The target is an ATP/GTP-binding protein from Streptomyces.

Target sequence: MEVVAQRAVERLELAEPVIRTSPDEDFVQVVHVPTWIWVESETWDPVSVSASAGGVEVTATARPRKAVWSMGEGGRVVCRGPGTPYSRAYGPGEPSPDCGYTYRRASLSEPGRAYRVSVQVTWDVQWQGAGRSGDVPGLVMEASRDLVVDEVQAVVRR

Starting binder sequence: GDDDDDDDVIDNVEFKQTTTNPKSKKLFQRALKKVKKSNKKGRSVEEIKKEYIQEFVKFQNEESKR

All structures and outcomes here are computed, with each effect judged from a predicted interface rather than measured.

## Variant 1

What follows from N12Q in a binder loop and Q60L in its third helix? Predicted affinity holds steady. Q12 keeps the backbone hydrogen bond to target R157, which needs no particular side chain. L60 gives up a hydrogen bond to target D24 but still lies against P23 and F27 and adds V28, so nonpolar contact may compensate.

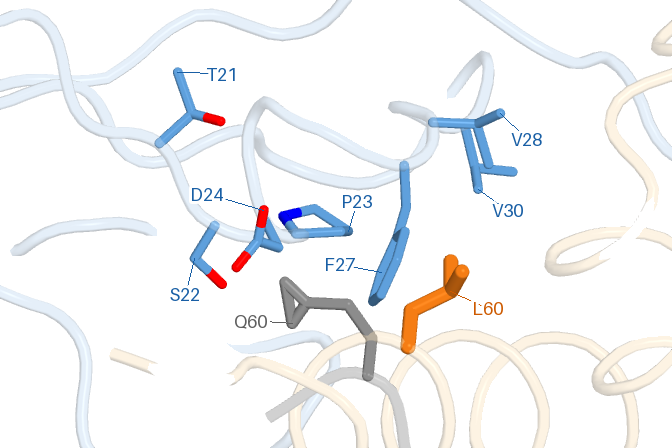
Q60L near target P23, D24, F27 and V28, with the old side chain gray, the new one orange and the target blue. The close-ups each come from a single predicted structure, whose polar contacts are dashed; some don't hold up in repeat predictions, and the text doesn't count them.

## Variant 2

Does T18N, just past the binder's strand, matter? The modelled interaction is about as strong as before. T18 hydrogen-bonds to target D150 and E151, whereas N18 only touches L108. The contacts do not explain why losing those bonds costs so little.

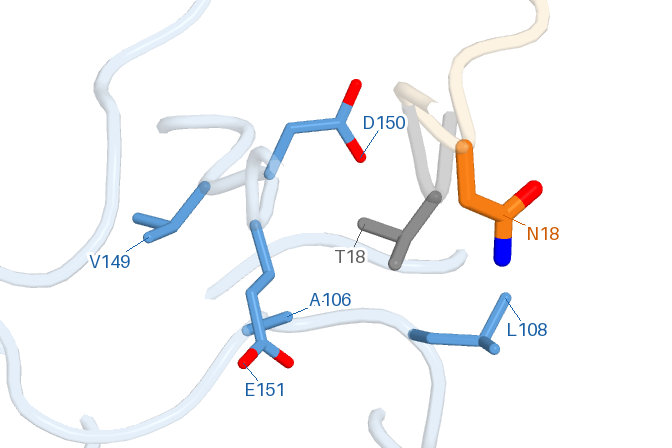
T18N near target L108, D150 and E151.

## Variant 3

How do Q54Y and N61Q in the third helix fare? They are predicted to improve binding, and both enter the parent sequence. Y54 rests on target P92, as Q54 did, and aromatic rings generally suit proline. The longer Q61 keeps hydrogen bonds to target S22 and Y86 while also reaching P23. Elsewhere, binder K23 gains a salt bridge to target D26. Either change could be responsible.

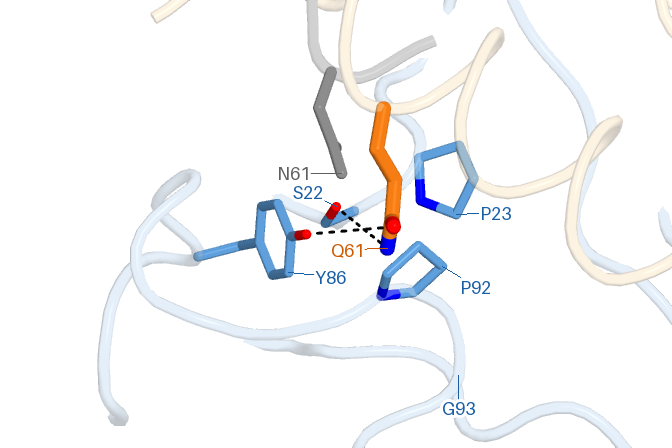
N61Q near target S22, P23 and Y86.

## Variant 4

What about I53F and Q60E in the same helix? The result is a large predicted loss. I53 sits against target V152, but F53 only grazes V30, V33 and V152. E60 keeps the contacts of Q60 with target P23, F27 and V28, yet brings negative charge near D24. A poorly fitting ring, the charge, or both may be at fault.

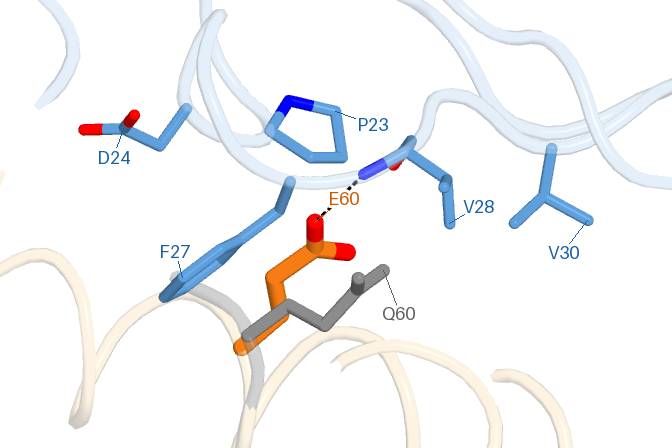
Q60E near target P23, D24, F27 and V28.

## Variant 5

What does R30K do in the second helix? Predicted binding is essentially unchanged. Neither side chain makes lasting contact with the target, and the positive charge is conserved.

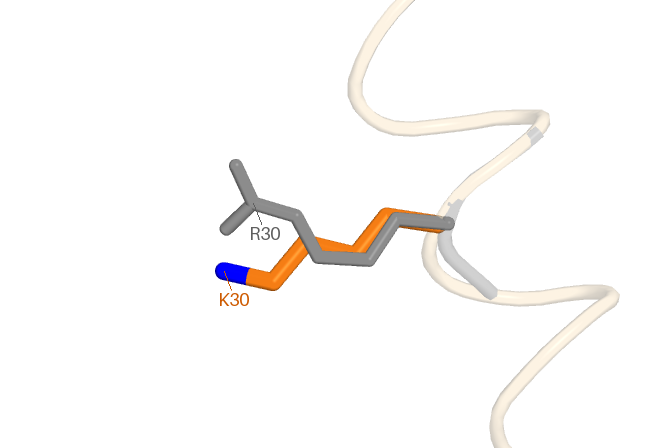
R30K, with no target residue close enough to show.

## Variant 6

Does V9E, in the loop before the strand, make a difference? It brings no clear predicted gain or loss. Neither valine nor glutamate engages the target steadily, so the new charge probably faces solvent.

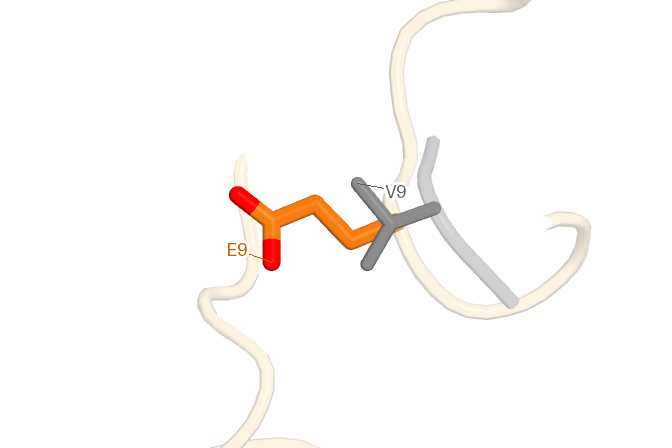
V9E, with no target residue nearby.

## Variant 7

What happens with Q60W and E62V late in the third helix? They are predicted to impair binding severely. In the parent sequence, Q60 meets target P23, F27 and V28, and the E62 backbone hydrogen-bonds to target R88. The variant cannot be placed reliably, so its contacts are unknown. Tryptophan may be too bulky here, though valine's weak preference for helices could also contribute.

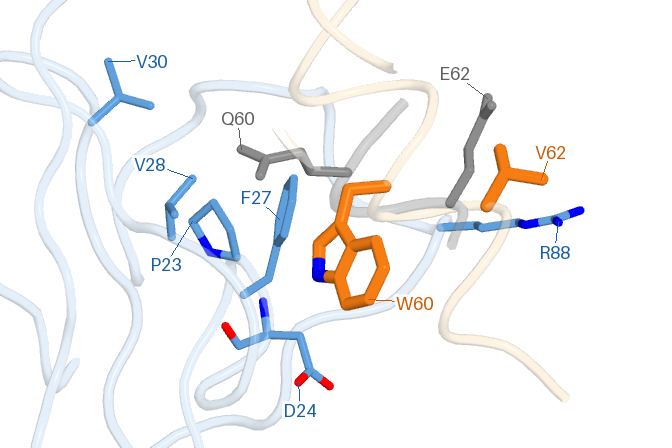
Q60W and E62V near target P23, F27, V28 and R88.

## Variant 8

How does the binder respond to Q17S in the strand and L27P in the second helix? Predicted affinity stays level. S17 retains the hydrogen bond to target D150, with less surface contact, and P27 touches target F27 as leucine did. Proline often disrupts helices, but the model tolerates it in this pairing.

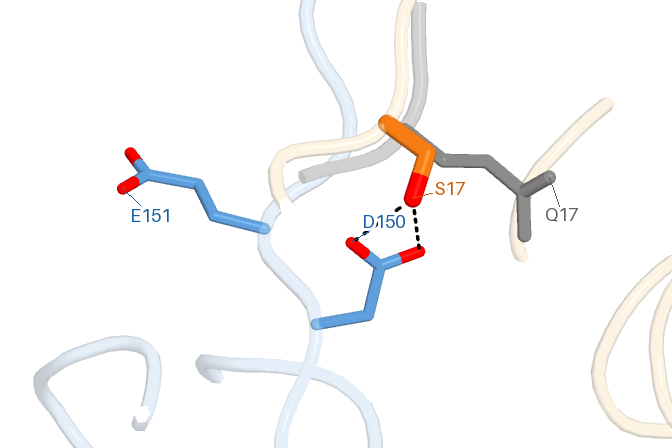
Q17S near target D150 and E151.

## Variant 9

What is the effect of S24N in the second helix? The modelled interaction gets weaker. S24 nestles against target V28 and hydrogen-bonds to its backbone. N24 touches target F27 and V28 but lacks that bond, and binder Q17 loses its hold on target D150. The small hydroxyl side chain appears to fit better than the larger amide.

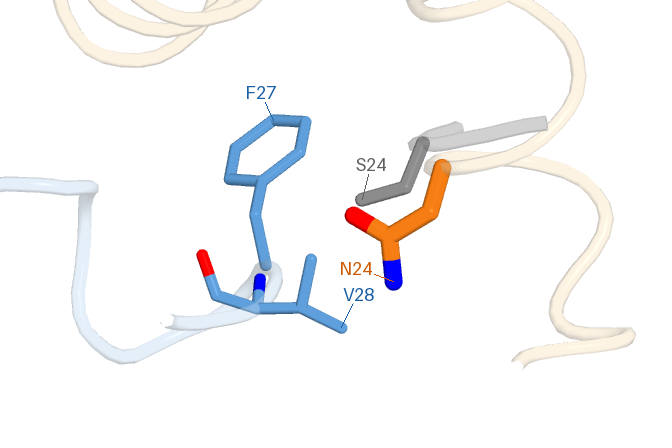
S24N near target F27 and V28.

## Variant 10

Where do D11N, before the strand, and F28G, in the second helix, lead? Predicted affinity decreases sharply. The backbone bond from D11 to target R157 and the contact of F28 with target V152 both vanish, and the binder shifts position. Glycine removes a large hydrophobic side chain and can loosen a helix, making it a plausible cause, but D11N may share the blame.

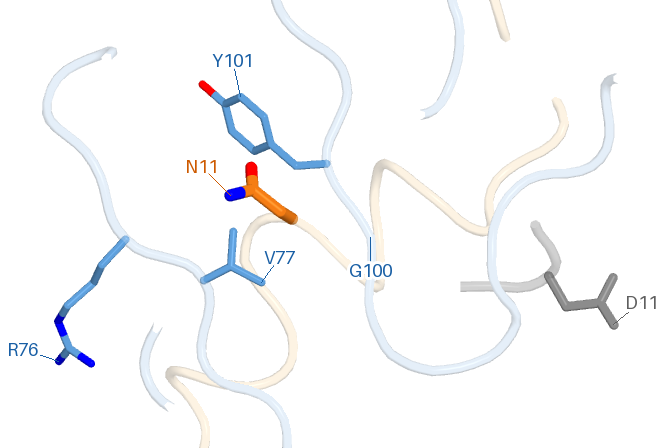
D11N, with the old binder laid onto the new pose, near target R76, V77, G100 and Y101.

## Variant 11

What comes of E14Y in the strand and K49R in the third helix? The predicted effect is negligible. Y14 preserves backbone pairing with target V155 and lays its ring against V155 and R157. R49 keeps lysine's hydrogen bond to the target V152 backbone and also leans on that residue. The added contact brings no evident benefit.

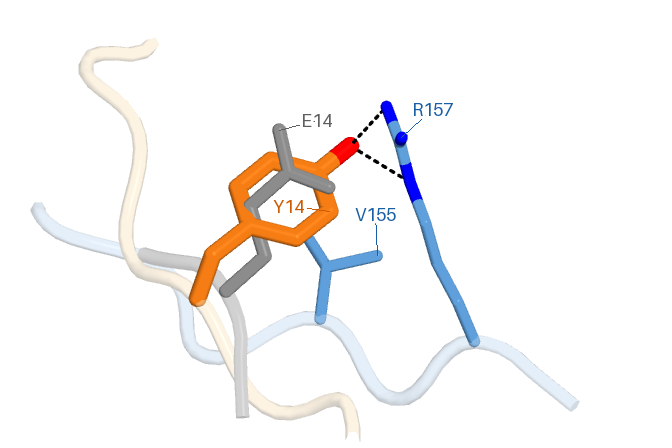
E14Y near target V155 and R157.

## Variant 12

How does Y52I in the third helix turn out? Predicted affinity increases, and the change joins the parent sequence. Y52 touches target V152, while I52 has no steady target contact, so the contacts do not account for the gain. The smaller side chain might let the helix settle better against its neighbours.

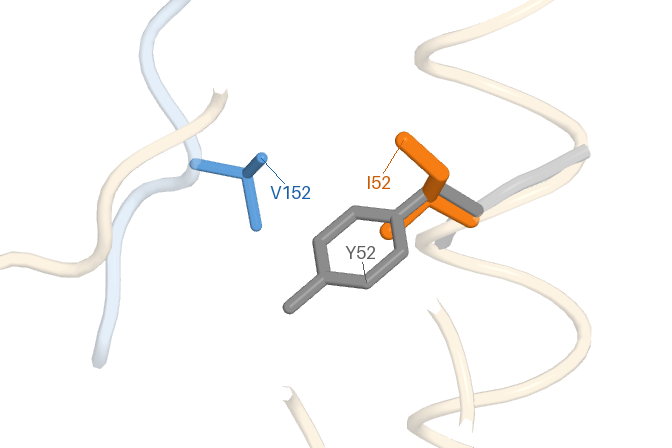
Y52I near target V152.

## Variant 13

Do D5I in the first helix and K49E in the third alter the picture? Modelled binding remains about the same. Position 5 has no stable target contact in either form. K49 rests against target V152, which E49 only brushes. With arginine also tolerated, the charge at position 49 seems unimportant.

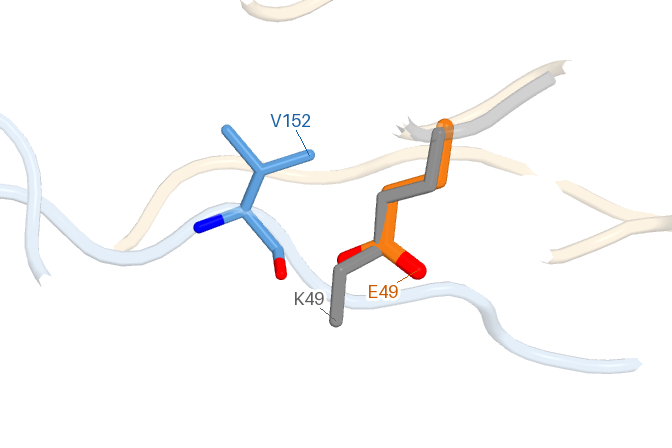
K49E near target V152.

## Variant 14

What does T19F do in the loop after the strand? It is predicted to impair binding. T19 touches target V28 and D150. F19 keeps the backbone bond to D150 but leaves V28 for target S107, L108, R113, V148 and V149, and binder N21 also loses contact with V28. Staying close to V28 may matter more than touching a wider surface.

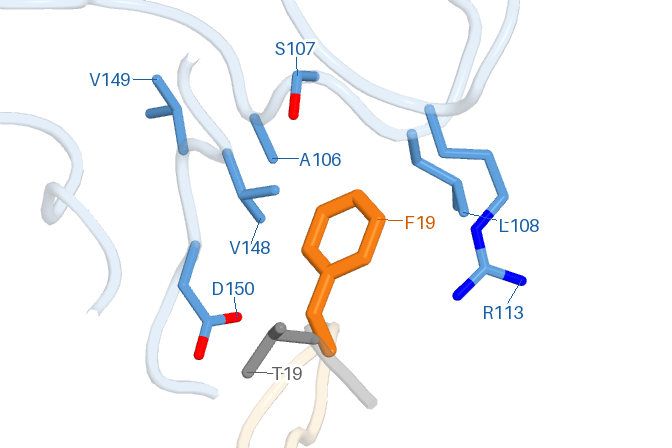
T19F near target L108, R113, V148, V149 and D150.

## Variant 15

Does V45A in the third helix have an effect? Predicted affinity hardly moves. Both side chains only skim target A154, so trimming valine probably sacrifices little.

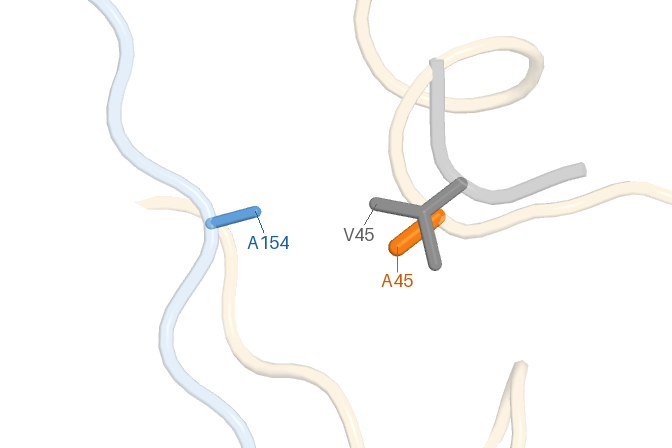
V45A near target A154.

## Variant 16

How do K16D in the strand and E63D in the third helix fare? The pair is neutral for predicted binding. D16 pairs with target Q153 through the backbone, as lysine did, which likely explains why charge reversal is tolerated. D63 still reaches target F27.

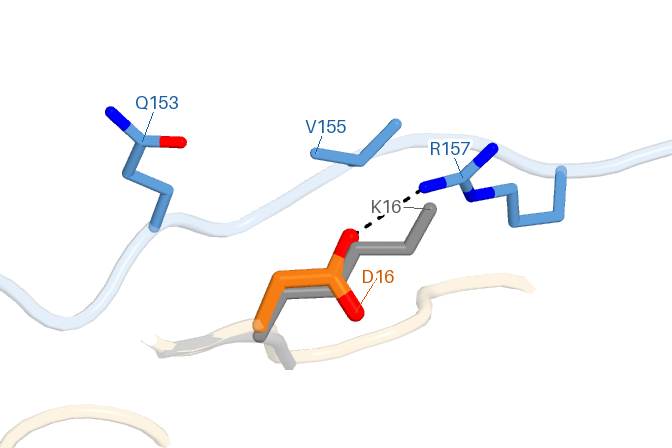
K16D near target Q153, V155 and R157.

## Variant 17

What follows from K16N in the strand and S64Y in the C-terminal loop? They produce a predicted loss. N16 keeps the backbone pairing with target Q153. S64 touches target D24 and hydrogen-bonds to its backbone, but Y64 makes no lasting contact, and binder K65 loses its bond to D24 too. Since position 16 accepted aspartate, the bulky tyrosine is the likelier cause, though it is not tested alone.

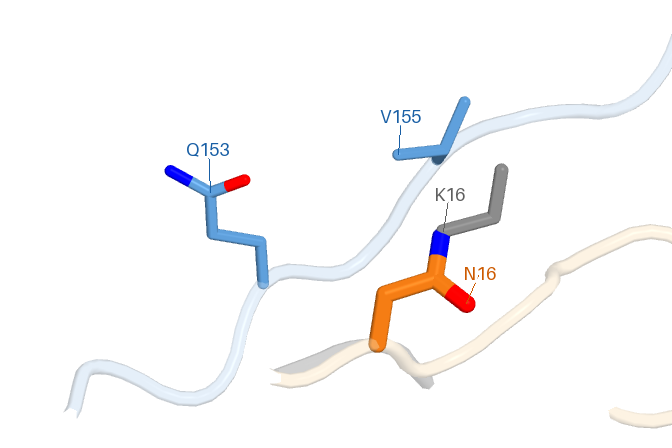
K16N near target Q153 and V155.

## The best design

Variant 12 is the best overall. It carries Y52I, Q54Y and N61Q, with a large predicted gain over the start and a confidently modelled interface.

Final sequence: GDDDDDDDVIDNVEFKQTTTNPKSKKLFQRALKKVKKSNKKGRSVEEIKKEIIYEFVKFQQEESKR

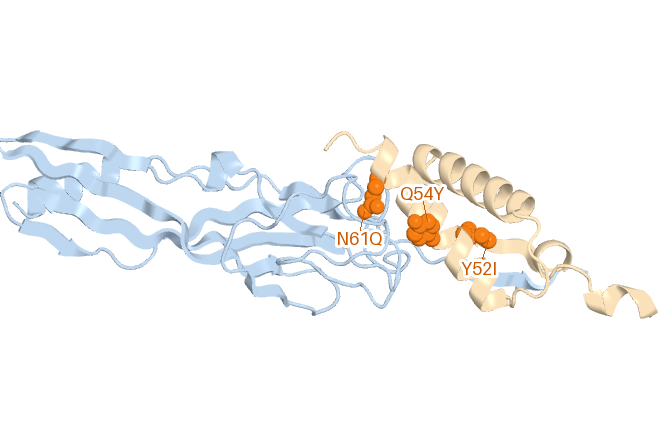
The final complex, with the target pale blue, the binder pale orange and side chains that differ from the start as orange spheres.

The predictions favor a binder whose residues 12 to 18 pair, backbone to backbone, with target E151 to R157. Side chains at binder positions 12, 14 and 16 can vary while that pairing survives.

The helices supply nonpolar cover: binder F28 and I53 on target V152, F56 on target V28 and V30, and V57 on target V30, V33 and P92. Isoleucine is favored over tyrosine at 52, and Y54 with Q61 is favored as a pair, placing a ring on target P92 and an amide by S22 and Y86.

Around target D24 to V28, the predictions favor small polar side chains at binder positions 19, 24 and, less certainly, 64, with a medium-sized, uncharged one at 60. They argue against T19F and S24N, and against the pairs I53F with Q60E, Q60W with E62V, D11N with F28G, and K16N with S64Y. Extra bulk is best avoided at these close-fitting positions, even when it touches more of the target.